Student: Which surface of the target, an RNA-binding protein from Methanomassiliicoccales, does this 65-residue minibinder cover?

Target: MSVIHLDFRTFAQATEVEENVRKAMTFATGCEEIAVDHSEGYHGNKILIMTCTLSRKADIRKFFRRLSREDLQLLLDSVDQRMDDDGQFFFRLDKQKAFLEELIISSGDDCVHVRAKVESYPKRREKALENAKAMLQELLDRQDK

Starting binder: NEMSELELLKFFILLFFFTGDEEKAEKGVEIYRKLKKEGKSREEIRKAIAKELGLPPNLDFVVPQ

Backbone model:
């Protein structure tokens, strides 16, 4: 598993039920603990920031195996466009679908943001990209079994 | 206004998530404010921030209106 960290972040607006957003976050991520921080906008509007991390290879592998074949293929086809200079790639999970116990990659703003750190040797974006593509291809091949 | 400030706060928090670096996140917001004042498009602002912060040039992240 070339991904060594998965970091997750979502927001809960003051109008949302915190427990429901926490449930969606737990389902989407598979994290045992969700950290909640408070931030306040002008005029006293509150926003909650929910974060968690998967750092064990088994937990990270389990997360990726929950993605559909279609979404794994979407990531494989687009990982070059999602990867930064430091070998991290980004995608989004649908927050509302996660509350309904569906794990779906999203292009919408109401989402769980995902950051995947890809290990490479040597540490180069190009090698990290190769490793990420190989991992995603292996996950797709396993689903055919 | 209230909506703009909350959106900028979310934008800052997101930039911090993407970069892992508070100074980079602050710089991204500064670039947004400067280029927005100059009348640059959201696409132009997104590209400028991505280049400066080392983010993917086509990373689809929300730049506030």
């Amino acid at each position: 598993m070339s991904v060594i960290h998965l970091d997750f972040r979502t927001f809960a607006q003051a109008t949302e039920v915190e427990e429901n957003v926490r449930k969606a976050m737990t389902f989407a991520t598979g994290c045992e603990e969700i950290a909640v921080d408070h931030s306040e906008g002008y005029h006293g509007n509150k926003i909650l920031i929910m974060t968690c991390t998967l750092s064990r290879k088994a937990d990270i592998r389990k997360f990726f195996r929950r993605l559909s074949r279609e979404d794994l293929q979407l990531l494989l086809d687009s990982v070059d466009q999602r990867m930064d200079d430091d070998g991290q790639f980004f995608f989004r999970l649908d927050k509302q679908k996660a509350f309904l116990e569906e794990l779906i990659i999203s292009s919408g703003d109401d989402c769980v943001h995902v950051r995947a750190k890809v290990e490479s040797y040597p540490k180069r974006r190009e090698k990290a990209l190769e490793n990420a593509k190989a991992m995603l291809q292996e996950l797709l091949d396993r689903q055919d079994k | 206004n209230e909506m703009s400030e909350l959106e900028l706060l979310k934008f800052f928090i997101l930039l911090f998530f993407f970069t892992g670096d508070e100074e980079k996140a602050e710089k991204g917001v500064e670039i947004y404010r400067k280029l927005k004042k100059e009348g640059k498009s959201r696409e132009e602002i997104r590209k400028a921030i991505a280049k400066e912060l080392g983010l993917p040039p086509n990373l689809d992240f929300v730049v506030p209106q």

Tutor: Mostly a face of strands and their neighboring loops. The binder's first helix lies across target residues including Arg9, Phe11, Ile47 and His113, while a loop near its C-terminus reaches the target's Arg82, Phe90 and Asp109. All structures and effects here are computed by structure prediction, not measured.

Student: The first round is K10S/P56A. Binder Lys10 rests on target Phe11 and Ile47, and binder Pro56 on target Arg82, Met83, Asp84 and Phe90. Does this raise, lower or preserve binding?

Tutor: It lowers predicted binding, so the starting design remains our baseline. No reliable pose emerges. Serine lacks lysine's long carbon chain and alanine lacks proline's rigid ring; either loss could matter.

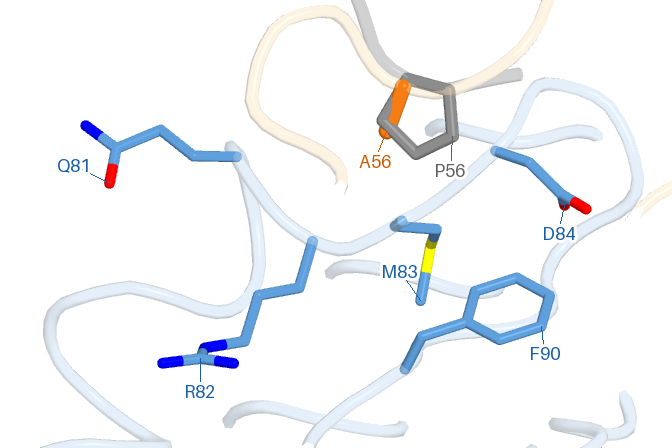
P56A near target Arg82, Met83, Asp84 and Phe90, with the old side chain gray, the new one orange and target residues blue. In every panel, a dashed line is a polar contact in that particular model; the discussion ignores those that don't recur across predictions.

Student: In E2Q/F61L, binder Glu2 touches target His43, and binder Phe61 only grazes target Arg92. Keep or toss?

Tutor: Either; predicted binding is about the same, and the baseline stays. Gln2 adds a hydrogen bond to target Asn45 and binder Asn58 meets target Gln81, without evident benefit. Leu61 remains peripheral.

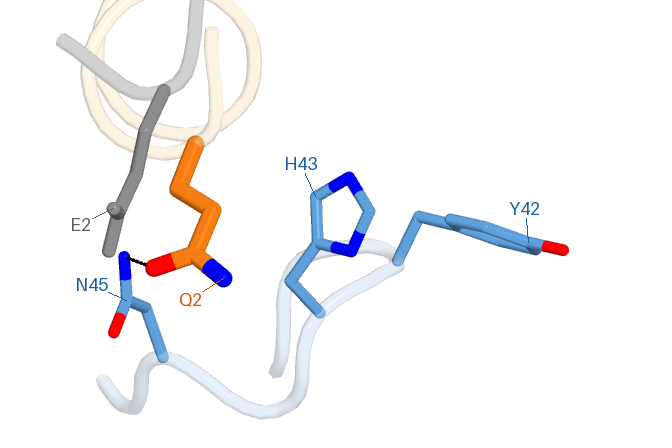
E2Q beside target Tyr42, His43 and Asn45.

Student: Next is F17Y/G54A. Binder Phe17 sits among target Asp7, Phe8, Arg9, His113, Val114 and Arg115, and binder Gly54 makes a backbone hydrogen bond with target Asp85. Gain, loss or no change?

Tutor: A large predicted loss, with no dependable pose. Tyrosine's hydroxyl may not fit that enclosed site, or alanine may distort the loop.

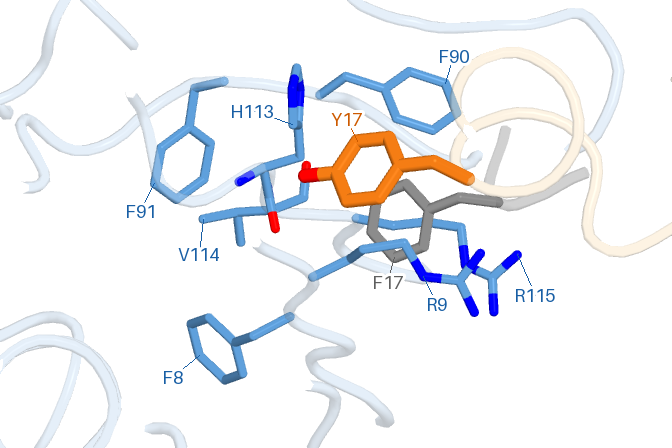
F17Y, laid onto the earlier pose, near target Phe8, Arg9, His113 and Arg115.

Student: E2Q/L9H changes binder Glu2, on target His43, and binder Leu9, which brushes target Ser39, Glu40, Gly41 and Ile47. What affinity change is expected?

Tutor: A predicted decrease, and the pose is uncertain. Since E2Q was tolerated earlier, suspicion falls on His9, though leucine's light contacts don't explain why.

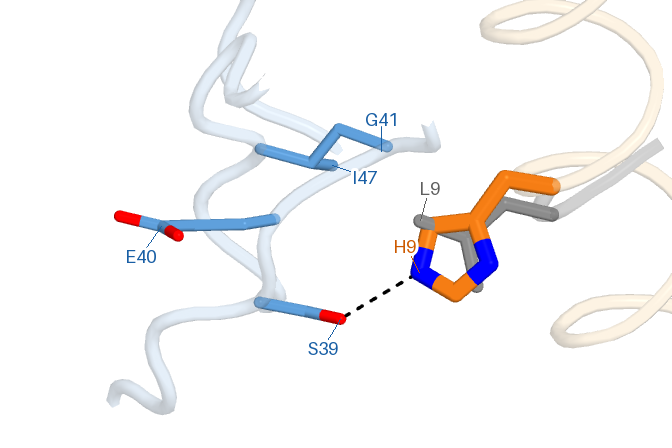
L9H near target Ser39, Glu40, Gly41 and Ile47.

Student: Now I13E/V62P. Binder Ile13 lies against target Arg9, Phe11 and Ile49, with a backbone hydrogen bond to Arg9. Binder Val62 touches target Asp109. Is binding raised, lowered or preserved?

Tutor: Raised greatly in the prediction, making this the baseline. Glu13 forms a salt bridge with Arg9 while keeping the backbone bond and the packing on Phe11 and Ile49. Pro62 adds target His113, although the binder loop loses its bond to Asp85 and Pro56 leaves Phe90. Charge pairing and a stiffer loop may both help.

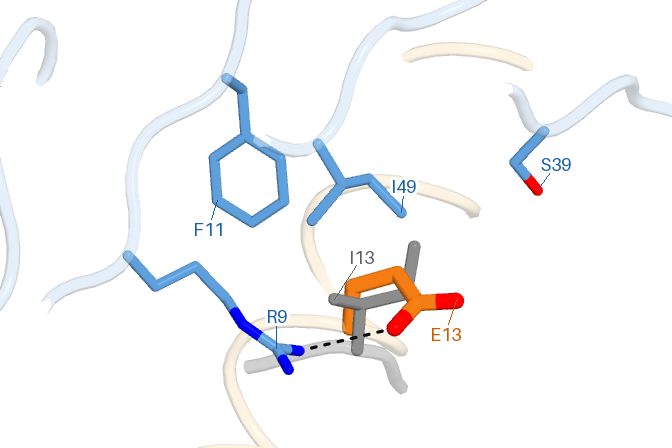
I13E among target Arg9, Phe11, Ser39 and Ile49.

Student: F17Y/P56W alters binder Phe17, between target Arg9 and Arg115, and binder Pro56, on target Arg82, Met83 and Asp84. Worth keeping?

Tutor: Toss it; predicted binding is far worse, with no trustworthy pose. Tyr17 has now fared badly with different partners, suggesting a poor fit, but bulky Trp56 could also interfere.

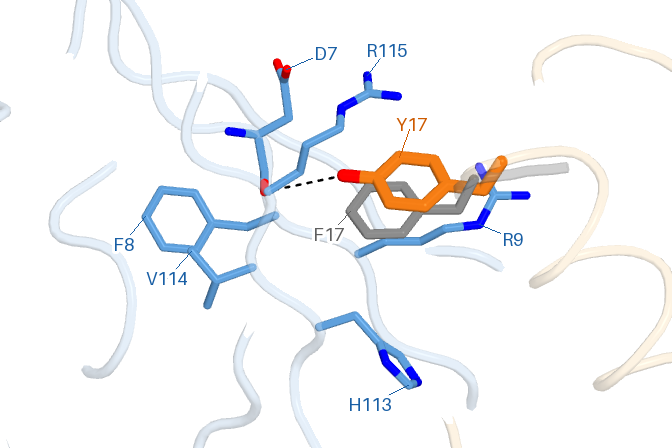
F17Y among target Asp7, Arg9, His113 and Arg115.

Student: In E5G/E7A, binder Glu5 packs along target Gly41, Tyr42 and His43 and hydrogen-bonds to the Tyr42 backbone. Binder Glu7 has no steady contact. Gain, loss or neither?

Tutor: A predicted loss. Neither new residue engages the target. Glycine probably costs more, since it removes the side chain holding that loop and tends to loosen helices.

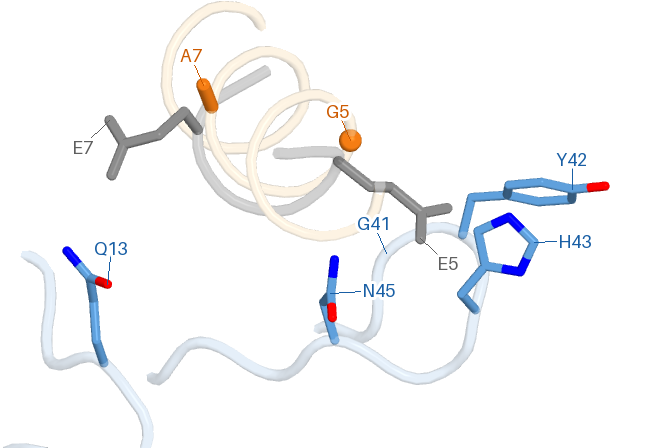
E5G/E7A near target Gln13, Tyr42, His43 and Asn45.

Student: For L6V/K10I, binder Leu6 touches target Asn45 and Ile47, and binder Lys10 touches target Phe11 and Ile47. How should affinity change?

Tutor: An increase is predicted, and this becomes the baseline. Val6 trades Ile47 for target Gln13, while Ile10 keeps lysine's partners and adds Gln13. Binder Glu2 gains a backbone hydrogen bond to target Asn45, and binder Leu9 settles on target Glu40. Isoleucine plausibly suits this nonpolar patch better than lysine, but the mutations aren't tested separately.

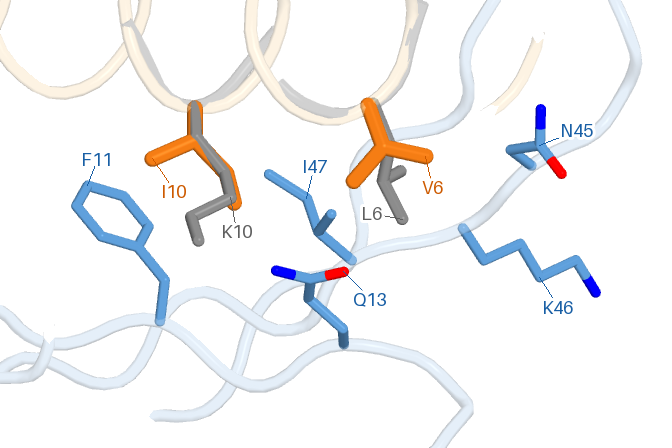
L6V/K10I beside target Phe11, Gln13, Asn45 and Ile47.

Student: Take E5Y/F18S. Binder Glu5 hydrogen-bonds to target Tyr42, His43 and Asn45, and binder Phe18 leans on target Phe90. Does binding rise, fall or hold?

Tutor: It falls sharply in the prediction. Tyr5 still touches that region but makes none of those hydrogen bonds, Ser18 hardly reaches Phe90, and binder Leu9 leaves target Glu40. Both polar anchoring and nonpolar cover seem to suffer.

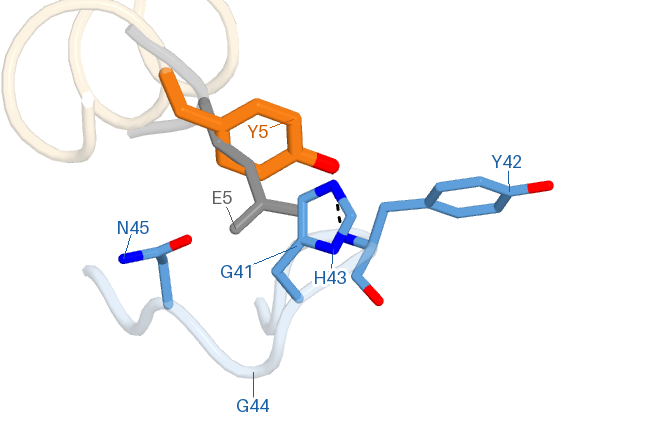
E5Y beside target Gly41, Tyr42, His43 and Asn45.

Student: In L59M/P62N, binder Leu59 contacts target Phe90, and binder Pro62 contacts target Asp109 and His113. Keep or toss?

Tutor: Toss; predicted binding worsens. Met59 retains Phe90, but Asn62 loses His113. Binder Arg42 also loses its salt bridge to Asp109, and binder Glu5 some of its contacts. Proline may have been holding the loop in place.

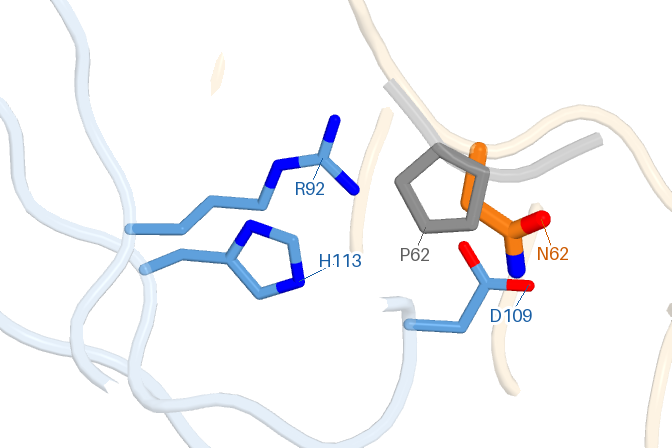
P62N near target Arg92, Asp109 and His113.

Student: F17W/R42K changes binder Phe17, in its site beside target Phe8 and Arg115, and binder Arg42, salt-bridged to target Asp109. Gain, loss or no change?

Tutor: A large computed loss. Trp17 keeps most neighbors but loses Phe8, and Lys42 scarcely reaches Asp109. Binder Glu13 picks up target Ser39, while binder Glu5 leaves target Gly41 and Tyr42. The bigger ring may displace the helix, though the missing salt bridge could matter too.

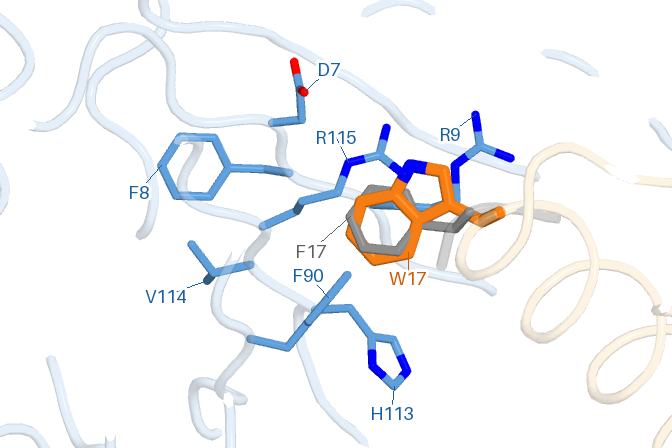
F17W among target Phe8, Arg9, His113 and Arg115.

Student: With V6Q/E13V, binder Val6 starts on target Gln13 and Asn45, and binder Glu13 is paired with target Arg9. What is expected of affinity?

Tutor: A large predicted decrease. Val13 keeps the packing and backbone bond but cannot form the salt bridge. Gln6 shifts to target Ile47, and binder Glu2 and Glu5 each lose a hydrogen bond. This supports a role for the charge pair without isolating it.

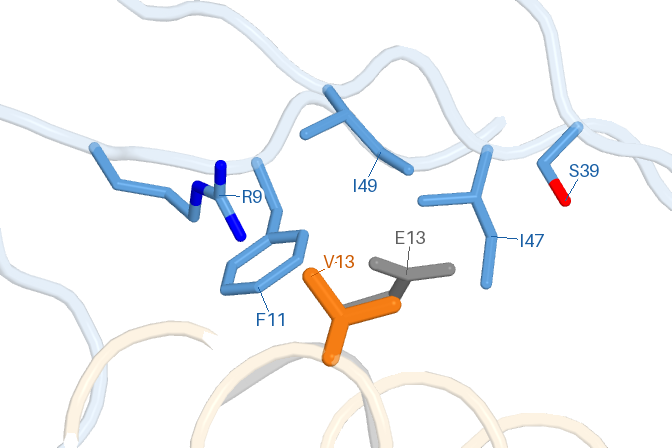
E13V near target Arg9, Phe11 and Ile49.

Student: In F12Y/F18M, binder Phe12 has no lasting target contact, and binder Phe18 rests on target Phe90. Is binding raised, lowered or preserved?

Tutor: Raised, by prediction, so both mutations join the baseline. Tyr12 stays off the target and Met18 keeps Phe90. Binder Leu59 gains target Arg82, while binder Glu2 loses its bond to target Asn45. Flexible methionine may fit more easily, but the contacts don't clearly explain the gain.

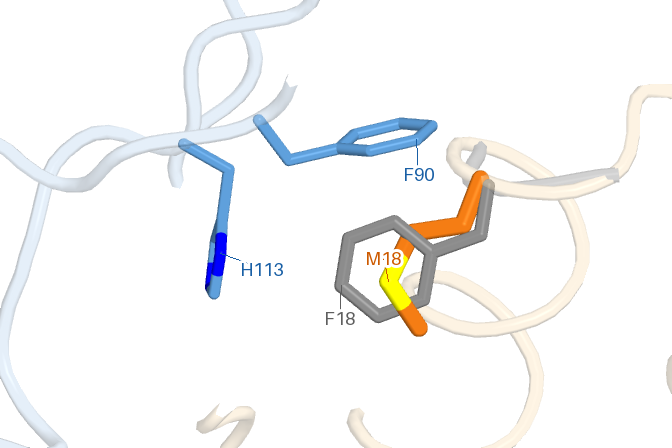
F18M near target Phe90 and His113.

Student: E26K/Q65N changes binder Glu26, in the second helix, and terminal Gln65. Neither steadily touches the target. Keep or toss?

Tutor: Either; predicted binding hardly moves, and the baseline stands. The replacements also stay clear, which probably explains why a charge reversal is tolerated.

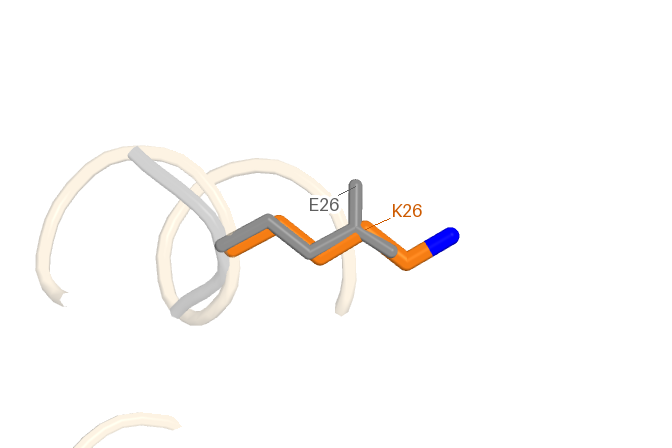
E26K, with no target residue close enough to draw.

Student: For L9H/F17K, binder Leu9 lies on target Ser39, Glu40 and Ile47, and binder Phe17 is flanked by target Arg9 and Arg115. Gain, loss or neither?

Tutor: A large predicted loss, without a credible pose. Lysine would replace a snug ring with a positive charge near those arginines, and His9 was already suspect.

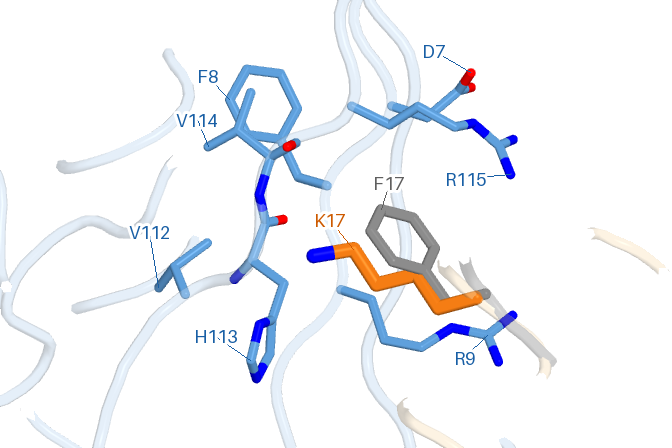
F17K, laid onto the earlier pose, near target Asp7, Arg9, His113 and Arg115.

Student: E5D/L9K alters binder Glu5, bonded to target Tyr42, His43 and Asn45, and binder Leu9, on target Ser39, Glu40 and Ile47. What affinity change should we expect?

Tutor: None to speak of in the prediction, so the baseline stays. Asp5 hydrogen-bonds to His43, and Lys9 lies along target Gly41, Tyr42 and Ile47. Binder Val6 and Leu8 gain contacts, while binder Leu14 loses one. This edge apparently accommodates a shorter acid alongside a flexible chain.

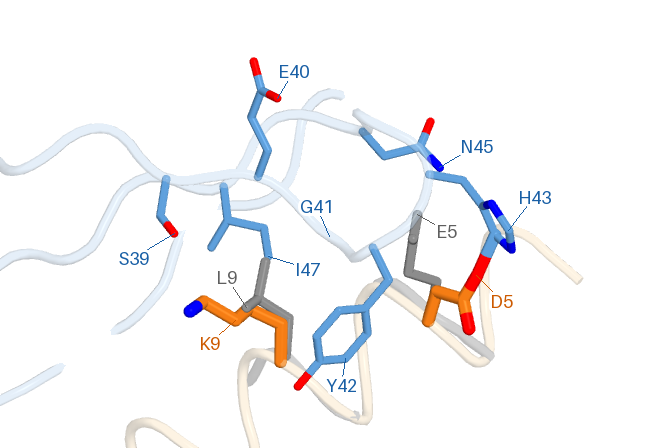
E5D/L9K along target Gly41, Tyr42, His43 and Ile47.

Student: In P56V/P62E, binder Pro56 sits on target Arg82, Met83 and Asp84, and binder Pro62 on target Arg92, Asp109 and His113. Does binding rise, fall or hold?

Tutor: Predicted binding falls steeply, and the pose changes. Val56 has no stable contact, and Glu62 ends up near the like charge of target Asp86. Removing both prolines probably lets the loop lose its shape.

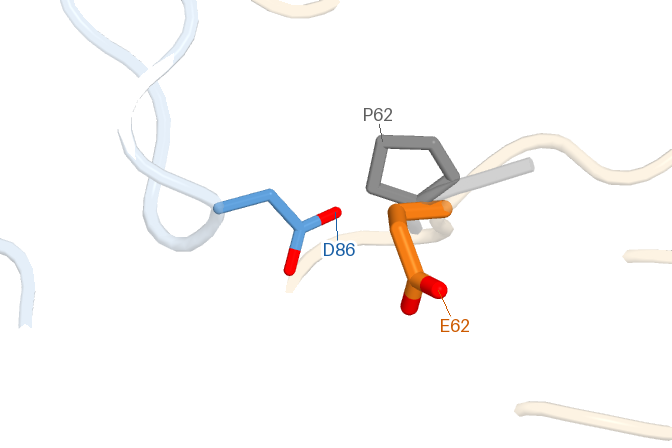
P62E near target Asp86, with the old binder laid onto the new pose.

Student: For V6T/L14I, binder Val6 touches target Gln13 and Asn45, and binder Leu14 touches target Phe11 and His113. Worth keeping?

Tutor: Either way; modelled binding is about equal, and the baseline remains. Ile14 keeps leucine's partners. Thr6 and binder Glu2 gain hydrogen bonds to Asn45 while binder Glu5 loses its own, so these similar-sized swaps seem merely to redistribute contacts.

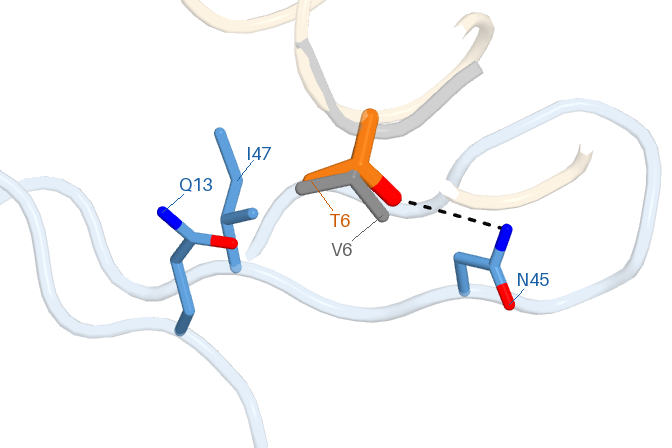
V6T near target Gln13, Asn45 and Ile47.

Student: L14T/M18K changes binder Leu14, on target Phe11 and His113, and binder Met18, on target Phe90. Gain, loss or no change?

Tutor: A large predicted loss. Thr14 only skims its partners, and Lys18 still meets Phe90 but brings a charge. Binder Pro56 loses target Arg82 and Met83, and binder Asp60 its backbone bond to target Arg92. These aromatic surfaces likely prefer nonpolar cover.

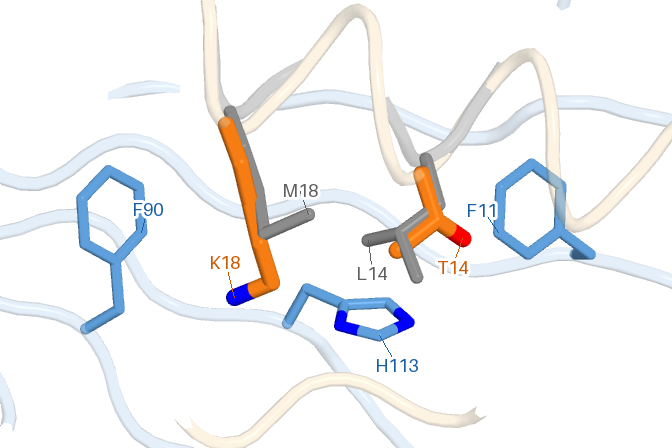
L14T/M18K near target Phe11, Phe90 and His113.

Student: Which design comes out best overall?

Tutor: The one carrying L6V/K10I/F12Y/I13E/F18M/V62P. Its interface is confidently modelled, and its predicted binding is far better than the starting design's.

Final binder: NEMSEVELLIFYELLFFMTGDEEKAEKGVEIYRKLKKEGKSREEIRKAIAKELGLPPNLDFPVPQ

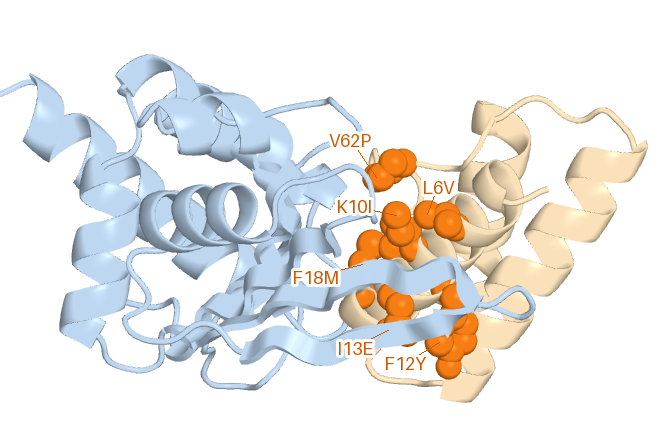
The final complex, with the target pale blue, the binder pale orange and side chains changed from the start as orange spheres.

Student: So what does this target want from a binder?

Tutor: Mutations came in pairs, so individual preferences are inferences. Along the first helix, the predictions favor Phe17 in the site between target Arg9 and Arg115, with Glu13 pairing with Arg9. They favor nonpolar side chains against the target's aromatics: Ile10 and leucine or isoleucine at 14 on Phe11, and Met18 on Phe90. Binder position 5 suits an acid that hydrogen-bonds near target His43, and position 6 suits valine or threonine.

Beyond that helix, they favor binder Arg42 paired with target Asp109, and a loop with Pro56 and Pro62 that sets Leu59 on target Phe90 and Asp60 against target Arg92.

They argue against tyrosine, tryptophan or lysine at binder position 17, histidine at 9, glycine or tyrosine at 5, small polar or charged residues at 14 and 18, and giving up the acid at 13 or either of those prolines.